Designing a minibinder against CymR

The target is the HTH-type transcriptional regulator CymR from a Bacillota bacterium, possibly a single domain of it. Its site mixes oily helical surfaces with charged side chains and with loops at both ends of the chain. A binder must cover the nonpolar patches while leaving polar groups either a partner or access to water. Every structure and binding outcome here comes from a model, and none has been measured.

Target sequence: MKFSTRSEYGLRAMVVLAGIEDATPVSLRQIASLEQISEQYLEQIFMDLKKAELVQSIRGAYGGYLLARDASEISIRQILEVLEGPIFHCECLGKDGEQPSCSFKEEPCIVQVVWRRLQDGMDHILEGMNLRDLQQGKYL

Starting binder, 79 residues: PSVAEQRELVEEFIAEEMPEEVFESPRDARRAQRANRLLAAMGAPFAEEQGYTEAELRLLFKGIKQLVLLLLRVMKGRQ

A model of the two together, with the target as the first chain:
């Protein structure tokens, strides 16, 4: 099990946005230049970050992206759910709120119970972490 | 596992070092120390957590190590 390049690049982009002190939007081209990530890849990442309301787009010649709220209010769990999804999963877990799709499901399903417990443990760790502290180097 | 056995397992996990290949710059000694401290902070609460099997704890610790590796990549080269 390893975290994807999508998660790495998305977090790097979010750290750039967290460093903005004066509410100046940052274009994807600027992020691509700063972080050496293709602009096309960032477009795909930011589409999902915007849908999840972690960033907002600003239109116009000097437009770009900003965080949707203060970096201290954005948990690392929220970001990684968008970029990676669950770390521990099987098709029986599905997305949040979805019905299980497993045709041989028994209750309680031991596989589902185990993965849910593991994911809950990881989520507890991630919920205790926020983008501001990450950006400020408080974790590393 | 018993509470004592679970604590020993978590302590063993915390004592493991991050892979050397992650640390490439002259600042790597400080980054290694900070990464190991973070790993310990993330793992320590599970020494007291009831209901995990040894296999579940090992999978969770593998995930925690991957999270620390991700964060090291994210913050590489930053002040």
């Amino acid at each position: 099990m390893k975290f994807s390049t999508r998660s790495e690049y998305g977090l790097r982009a979010m750290v750039v946005l967290a460093g903005i002190e004066d509410a100046t939007p940052v274009s994807l081209r600027q992020i691509a230049s700063l972080e050496q990530i293709s602009e096309q890849y960032l477009e795909q990442i930011f589409m999902d970050l915007k849908k999840a309301e972690l960033v907002q787009s600003i239109r116009g010649a000097y437009g770009g992206y900003l965080l949707a709220r203060d970096a201290s209010e954005i948990s690392i769990r929220q970001i990684l759910e968008v970029l990676e999804g669950p770390i521990f999963h099987c098709e029986c877990l599905g997305k949040d709120g979805e019905q299980p799709s497993c045709s041989f499901k028994e209750e309680p399903c031991i596989v589902q119970v185990v993965w849910r417990r593991l994911q809950d443990g990881m989520d507890h760790i991630l919920e205790g972490m926020n983008l501001r502290d990450l950006q400020q180097g408080k974790y590393l | 596992p018993s509470v004592a056995e679970q604590r020993e397992l978590v302590e063993e996990f915390i004592a493991e070092e991050m892979p050397e290949e992650v640390f490439e710059s002259p600042r790597d000694a400080r980054r290694a120390q900070r990464a190991n401290r973070l790993l310990a902070a993330m793992g320590a609460p599970f020494a007291e957590e009831q209901g995990y099997t040894e296999a579940e704890l090992r999978l969770l610790f593998k995930g925690i190590k991957q999270l620390v590796l991700l964060l090291l990549r994210v913050m590489k080269g930053r002040q």

The binder meets the target through its helices 2 and 3 and nearby loops. Mutations are always in the binder. Each variant is built on the reference, the best design so far, and compared with it. The starting binder is the first reference.

1. Q: What does R34→I/L70→K do? A: It is predicted to bind far worse, so the reference stays. In helix 2, I34 still touches the target's L140 but loses arginine's hydrogen bonds to the G137 and L140 backbone. In helix 3, L70 lies against the target's F3, E8, L11 and L80; lysine loses L80 and hydrogen-bonds to the F3 and S4 backbone. A charge in these largely oily surroundings may be costly, but the two mutations cannot be separated.

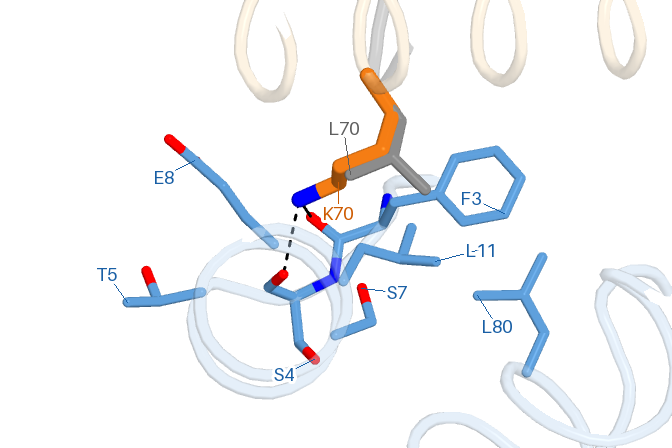
L70→K near the target's F3, S4, E8, L11 and L80, with the old side chain gray, the new one orange and target residues blue. Throughout, dashed lines are the polar contacts of just the one model drawn; the text goes by what most predictions agree on, which may be fewer bonds.

2. Q: How does L59→V fare? A: It is predicted to be neutral and is not kept. This helix 3 leucine rests on the target's W115 and L118, whereas valine touches F88 and L118. One nonpolar contact apparently substitutes for another.

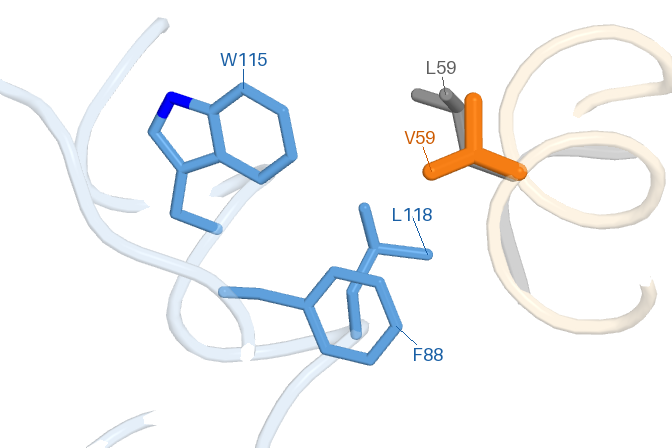
L59→V beside the target's F88, W115 and L118.

3. Q: What follows from Y52→W? A: Predicted binding is about the same, and tyrosine stays. In the loop before helix 3, Y52 lies along the target's R117 and hydrogen-bonds to its backbone. Tryptophan gives up that bond but reaches the target's L118, which the binder's E56 stops touching. The added ring contact may offset these losses.

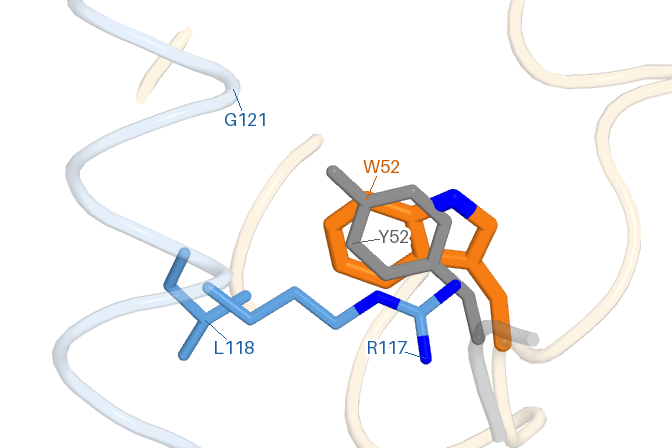
Y52→W with the target's R117, L118 and G121.

4. Q: How does R34→K/L70→V compare? A: The calculation has no clear preference, so the reference stands. K34 touches the target's L140 without arginine's backbone hydrogen bonds. V70 keeps the target's F3 and E8 but falls short of L11 and L80. Similar contacts are lost in variant 1, which suggests that those losses alone do not account for its large predicted drop.

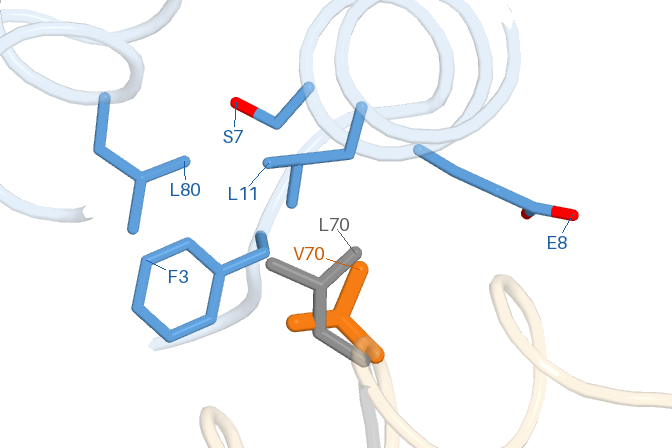
L70→V among the target's F3, E8, L11 and L80.

5. Q: What is the effect of L59→W/L67→V/R78→M? A: The set is predicted to be neutral and is left behind. W59 retains the target's W115 and L118 and adds M1. V67, in helix 3, retains the target's F3 and L126 and adds M122. In the final loop, M78 still touches the target's V15, shedding both a salt bridge with E35 and a like-charge approach to R12. Those electrostatic changes may roughly cancel.

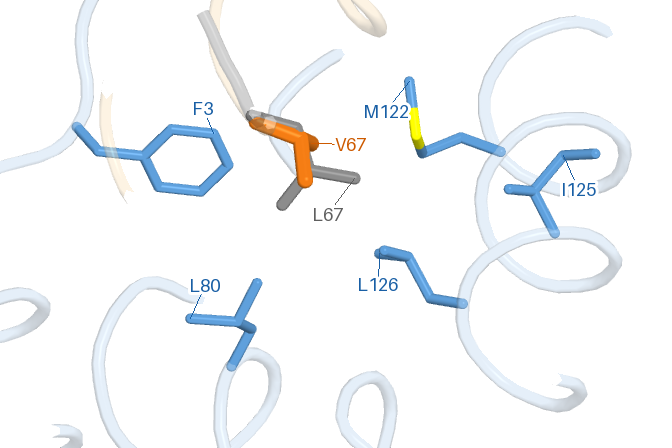
L67→V near the target's F3, M122 and L126.

6. Q: Where does R34→N/M42→F leave the design? A: Predicted binding is essentially unchanged, as is the reference. N34 hydrogen-bonds to the target's L140 backbone but no longer to G137. F42, in helix 2, covers the target's I125 and M129 just as methionine does, so this patch seems to accept either nonpolar shape. The binder's L71 also trades the target's L134 for M129.

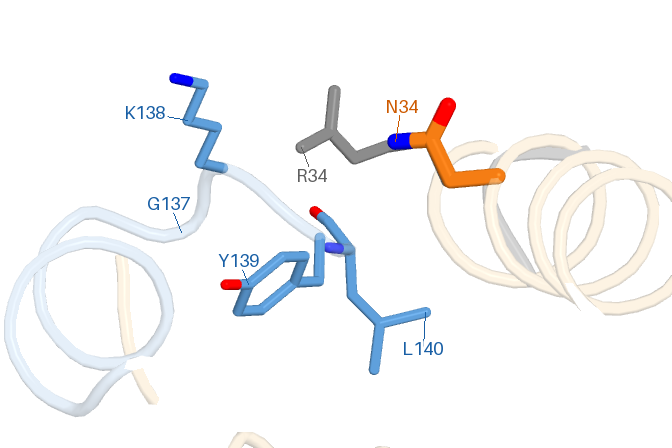
R34→N beside target residues G137 to L140.

7. Q: What happens with F46→I/L70→N/L71→V? A: The result is a large predicted loss, and the variant is dropped. In helix 2, I46 touches the target's H124 and I125 instead of G121 and I125. N70 keeps only the target's F3, V71 in helix 3 hardly reaches L134, and the binder shifts on the site. Reduced nonpolar coverage is a plausible cause, though no single mutation can be blamed.

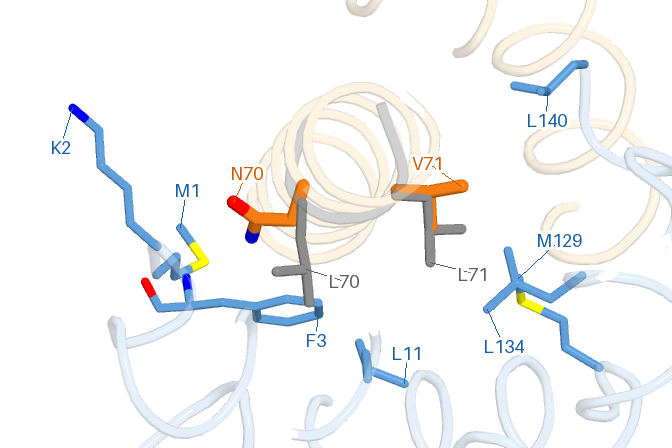
L70→N and L71→V with the target's F3, L11, M129 and L134.

8. Q: How does the calculation treat R34→W/G51→R? A: It rates the pair as neutral, and neither mutation is kept. W34 merely grazes the target's L140 and loses the backbone hydrogen bonds. Loop residue 51 still hydrogen-bonds to the target's R117, since that bond uses the binder's main chain. Arginine at position 34 increasingly looks optional.

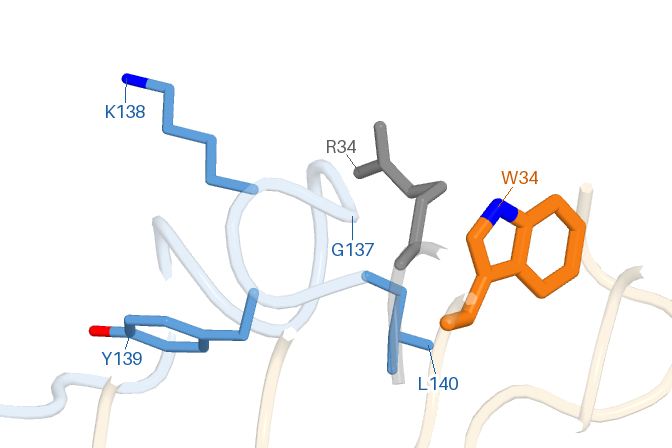
R34→W next to target residues G137 to L140.

9. Q: What does F46→Q bring? A: It is predicted to be deleterious, so phenylalanine stays. The ring lies over the target's G121 and I125, while glutamine replaces those contacts with a hydrogen bond to H124. The binder's R34 and L38 also lose contacts at the target's C-terminal end. Glycine leaves a flat patch on a helix, and a ring probably covers it better than a polar amide does.

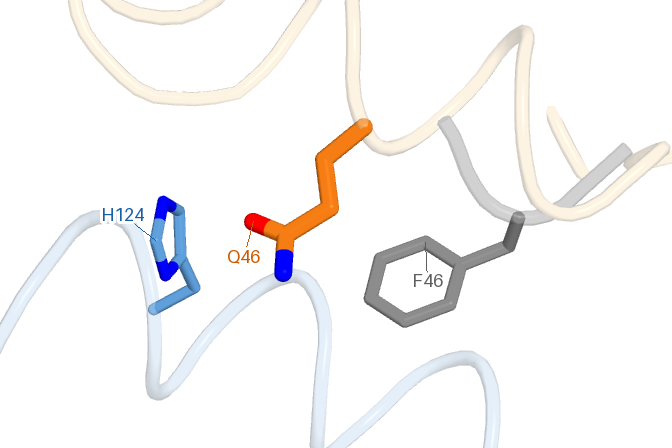
F46→Q near the target's H124, with the old binder laid onto the new pose.

10. Q: What comes of R34→S/Q66→N? A: There is no clear predicted gain or loss, and the reference holds. S34 touches the target's L140 without the hydrogen bonds, and the binder's R31 joins it there. In helix 3, Q66 rests against the target's M1, K2 and F3; asparagine keeps F3 and hydrogen-bonds to the M1 backbone. Both chain ends of the target seem tolerant of such rearrangements.

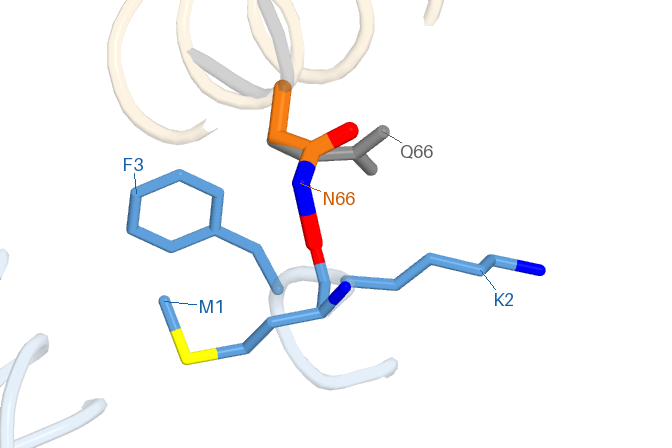
Q66→N beside the target's M1, K2 and F3.

11. Q: How does L67→P/R78→G perform? A: It is strongly disfavored by the calculation and is discarded. L67 normally contacts the target's F3 and L126, and R78 its V15 and E35. The variant has no reliable modelled placement, so new contacts cannot be read. Proline may distort helix 3, and glycine removes a side chain altogether, but their shares are unknown.

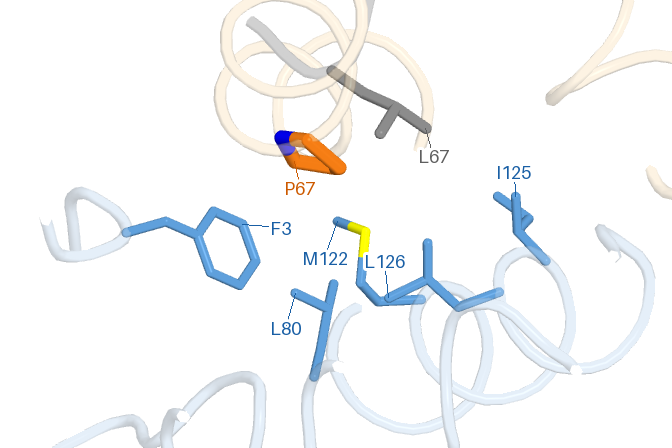
L67→P with the target's F3, M122, I125 and L126.

12. Q: What is the outcome of L60→P/V68→L? A: It is predicted to bind much worse and is not adopted. In helix 3, L60 sits on the target's G121 and M122, while V68 only brushes L140. The model cannot place this variant with confidence. Proline lacks the backbone NH needed for helical hydrogen bonding and could disturb this stretch, although V68→L may contribute.

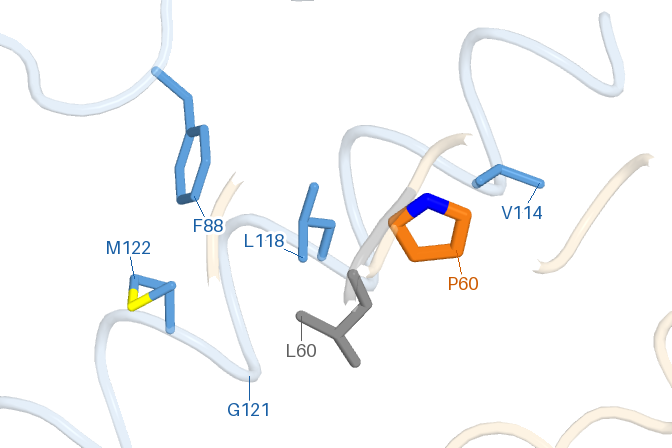
L60→P near the target's L118, G121 and M122.

13. Q: What does V22→K do? A: It is predicted to bind better and becomes the reference. Neither side chain at this loop position touches the target consistently. Elsewhere, the binder's L39 gains the target's I125 and M129, M42 and F46 leave I125, and R34 adds a hydrogen bond to the target's K138 backbone. Lysine may suit an exposed loop and influence how helix 2 settles, but the contacts give no direct explanation.

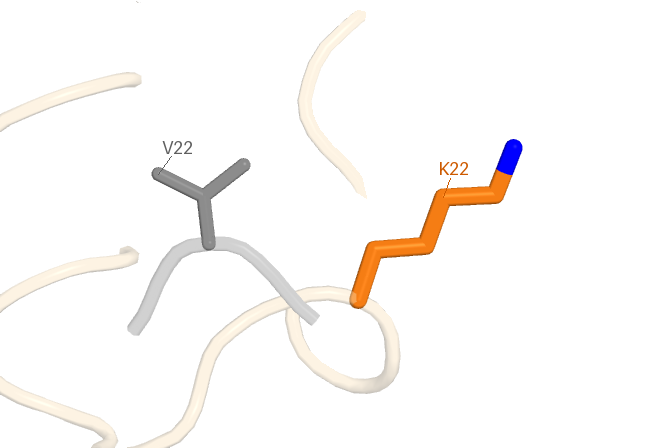
V22→K, with the old binder laid onto the new pose and no target residue close enough to draw.

14. Q: How does L71→F/R78→V fare? A: It gives a predicted loss, so the V22→K design remains the reference. F71 extends beyond the target's L134 to I76, M129 and Y139, while V78 loses arginine's contacts with the target's V15 and E35. The binder's L39 also leaves the target's I125 and M129. Either mutation could be responsible, and a longer set of contacts need not mean a better fit.

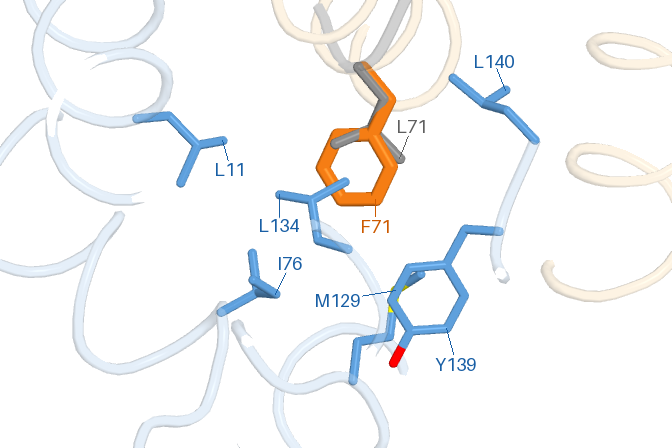
L71→F among the target's I76, M129, L134 and Y139.

15. Q: What about L71→M? A: It is disfavored by the calculation, and leucine stays. Methionine touches the target's M129 instead of L134, and the L39 contacts gained in variant 13 disappear. Leucine makes the same exchange of partners in variant 6 without penalty, so that alone is no explanation. Its branched shape may simply fit better here.

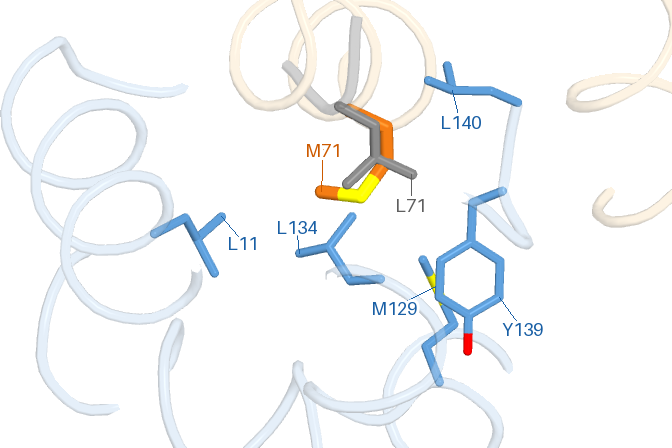
L71→M near the target's M129, L134 and L140.

16. Q: What results from L60→A? A: It is predicted to bind worse and is set aside. Leucine covers the target's G121 and M122, whereas alanine barely reaches F88 and L118, and the helix 2 contacts rearrange. Since alanine suits helices well, the likely cost is lost nonpolar bulk against the target.

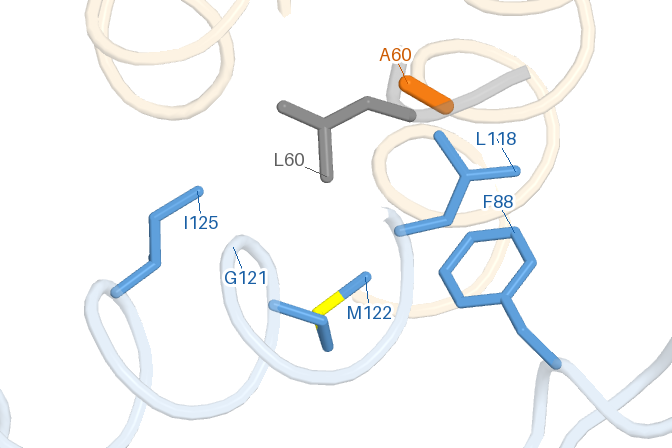
L60→A with the target's F88, L118, G121 and M122.

17. Q: What is the effect of Y52→G/Q66→P? A: The pair is predicted to be beneficial and becomes the reference, with K22 retained. G52 loses tyrosine's hydrogen bonds to the target's R117 and G121 backbone and hardly touches R117. P66 keeps the target's M1 and F3 but loses K2. The binder's M42, E56 and L60 gain the target's I125, V114 and L118, respectively. These shifts do not clearly explain the result, but helix 3 evidently can accommodate proline at this position in the model.

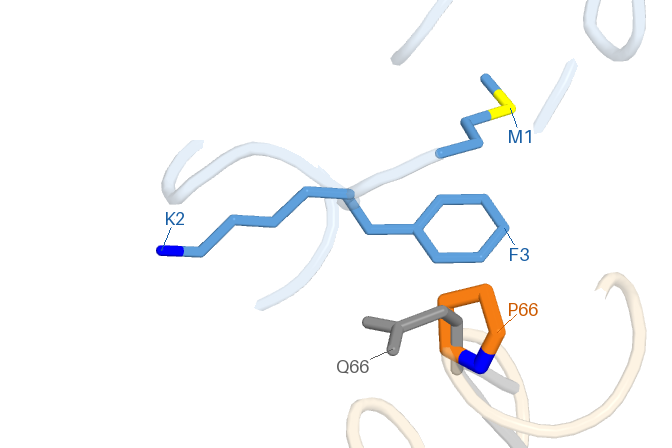
Q66→P beside the target's M1, K2 and F3.

18. Q: How does G52→Y/K65→F/P66→Q compare? A: It is favored by the calculation and becomes the reference. Y52 restores the hydrogen bonds to the target's R117 and G121 backbone, and Q66 regains the target's K2. Residue 65, in helix 3, has no lasting target contact as lysine or phenylalanine. The two reversions leave K65→F as the only difference from variant 13, so it accounts for the predicted advance over that design. An effect on the binder's own fold is possible, but the contacts do not establish one.

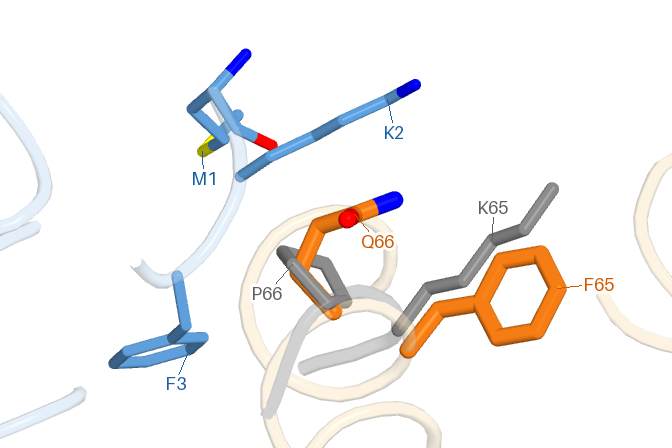
P66→Q and K65→F, with the target's M1, K2 and F3.

Variant 18 is the best design overall. It has a confidently modelled interface and is predicted to bind far better than the start, from which it differs only by V22→K/K65→F.

Final binder: PSVAEQRELVEEFIAEEMPEEKFESPRDARRAQRANRLLAAMGAPFAEEQGYTEAELRLLFKGIFQLVLLLLRVMKGRQ

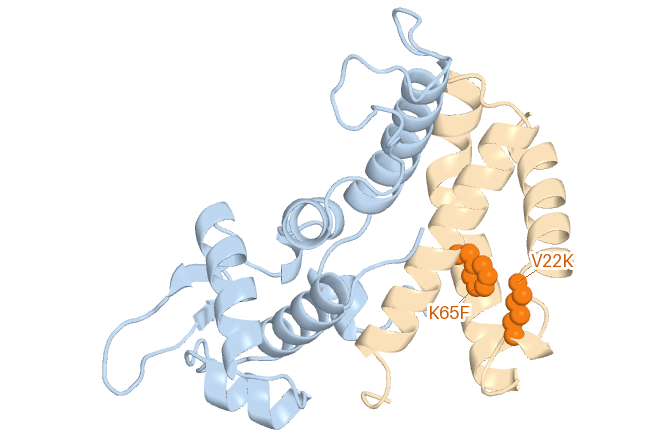
The final complex, with the target pale blue, the binder pale orange and side chains that differ from the start shown as orange spheres.

What does this target want? The predictions favor a nonpolar face on helix 3, supported by helix 2. Single mutations give the clearest evidence for three binder positions: an aromatic ring at 46 over the target's G121, a leucine-sized side chain at 60 against M122, and leucine at 71 near L134. Binder residues 67 and 70 cover the target's F3 and its neighbours, and both accept valine in the combinations tried. Position 59 accommodates small or large nonpolar side chains. The binder's L39, I64, V74 and M75 extend this face.

Around it, the final model pairs the binder's E56, R73 and R78 with the target's R117, E8 and E35, although the R78 bridge appears dispensable. Positions 34, 52 and 66 tolerate varied chemistry. The predictions also favor K22 and F65, neither of which makes steady contact with the target.

They disfavor glutamine at 46, alanine at 60 and methionine at 71. Lysine or asparagine at 70 and proline at 60 or 67 are also best avoided, with the caveat that each appears only alongside other mutations in variants with large predicted losses.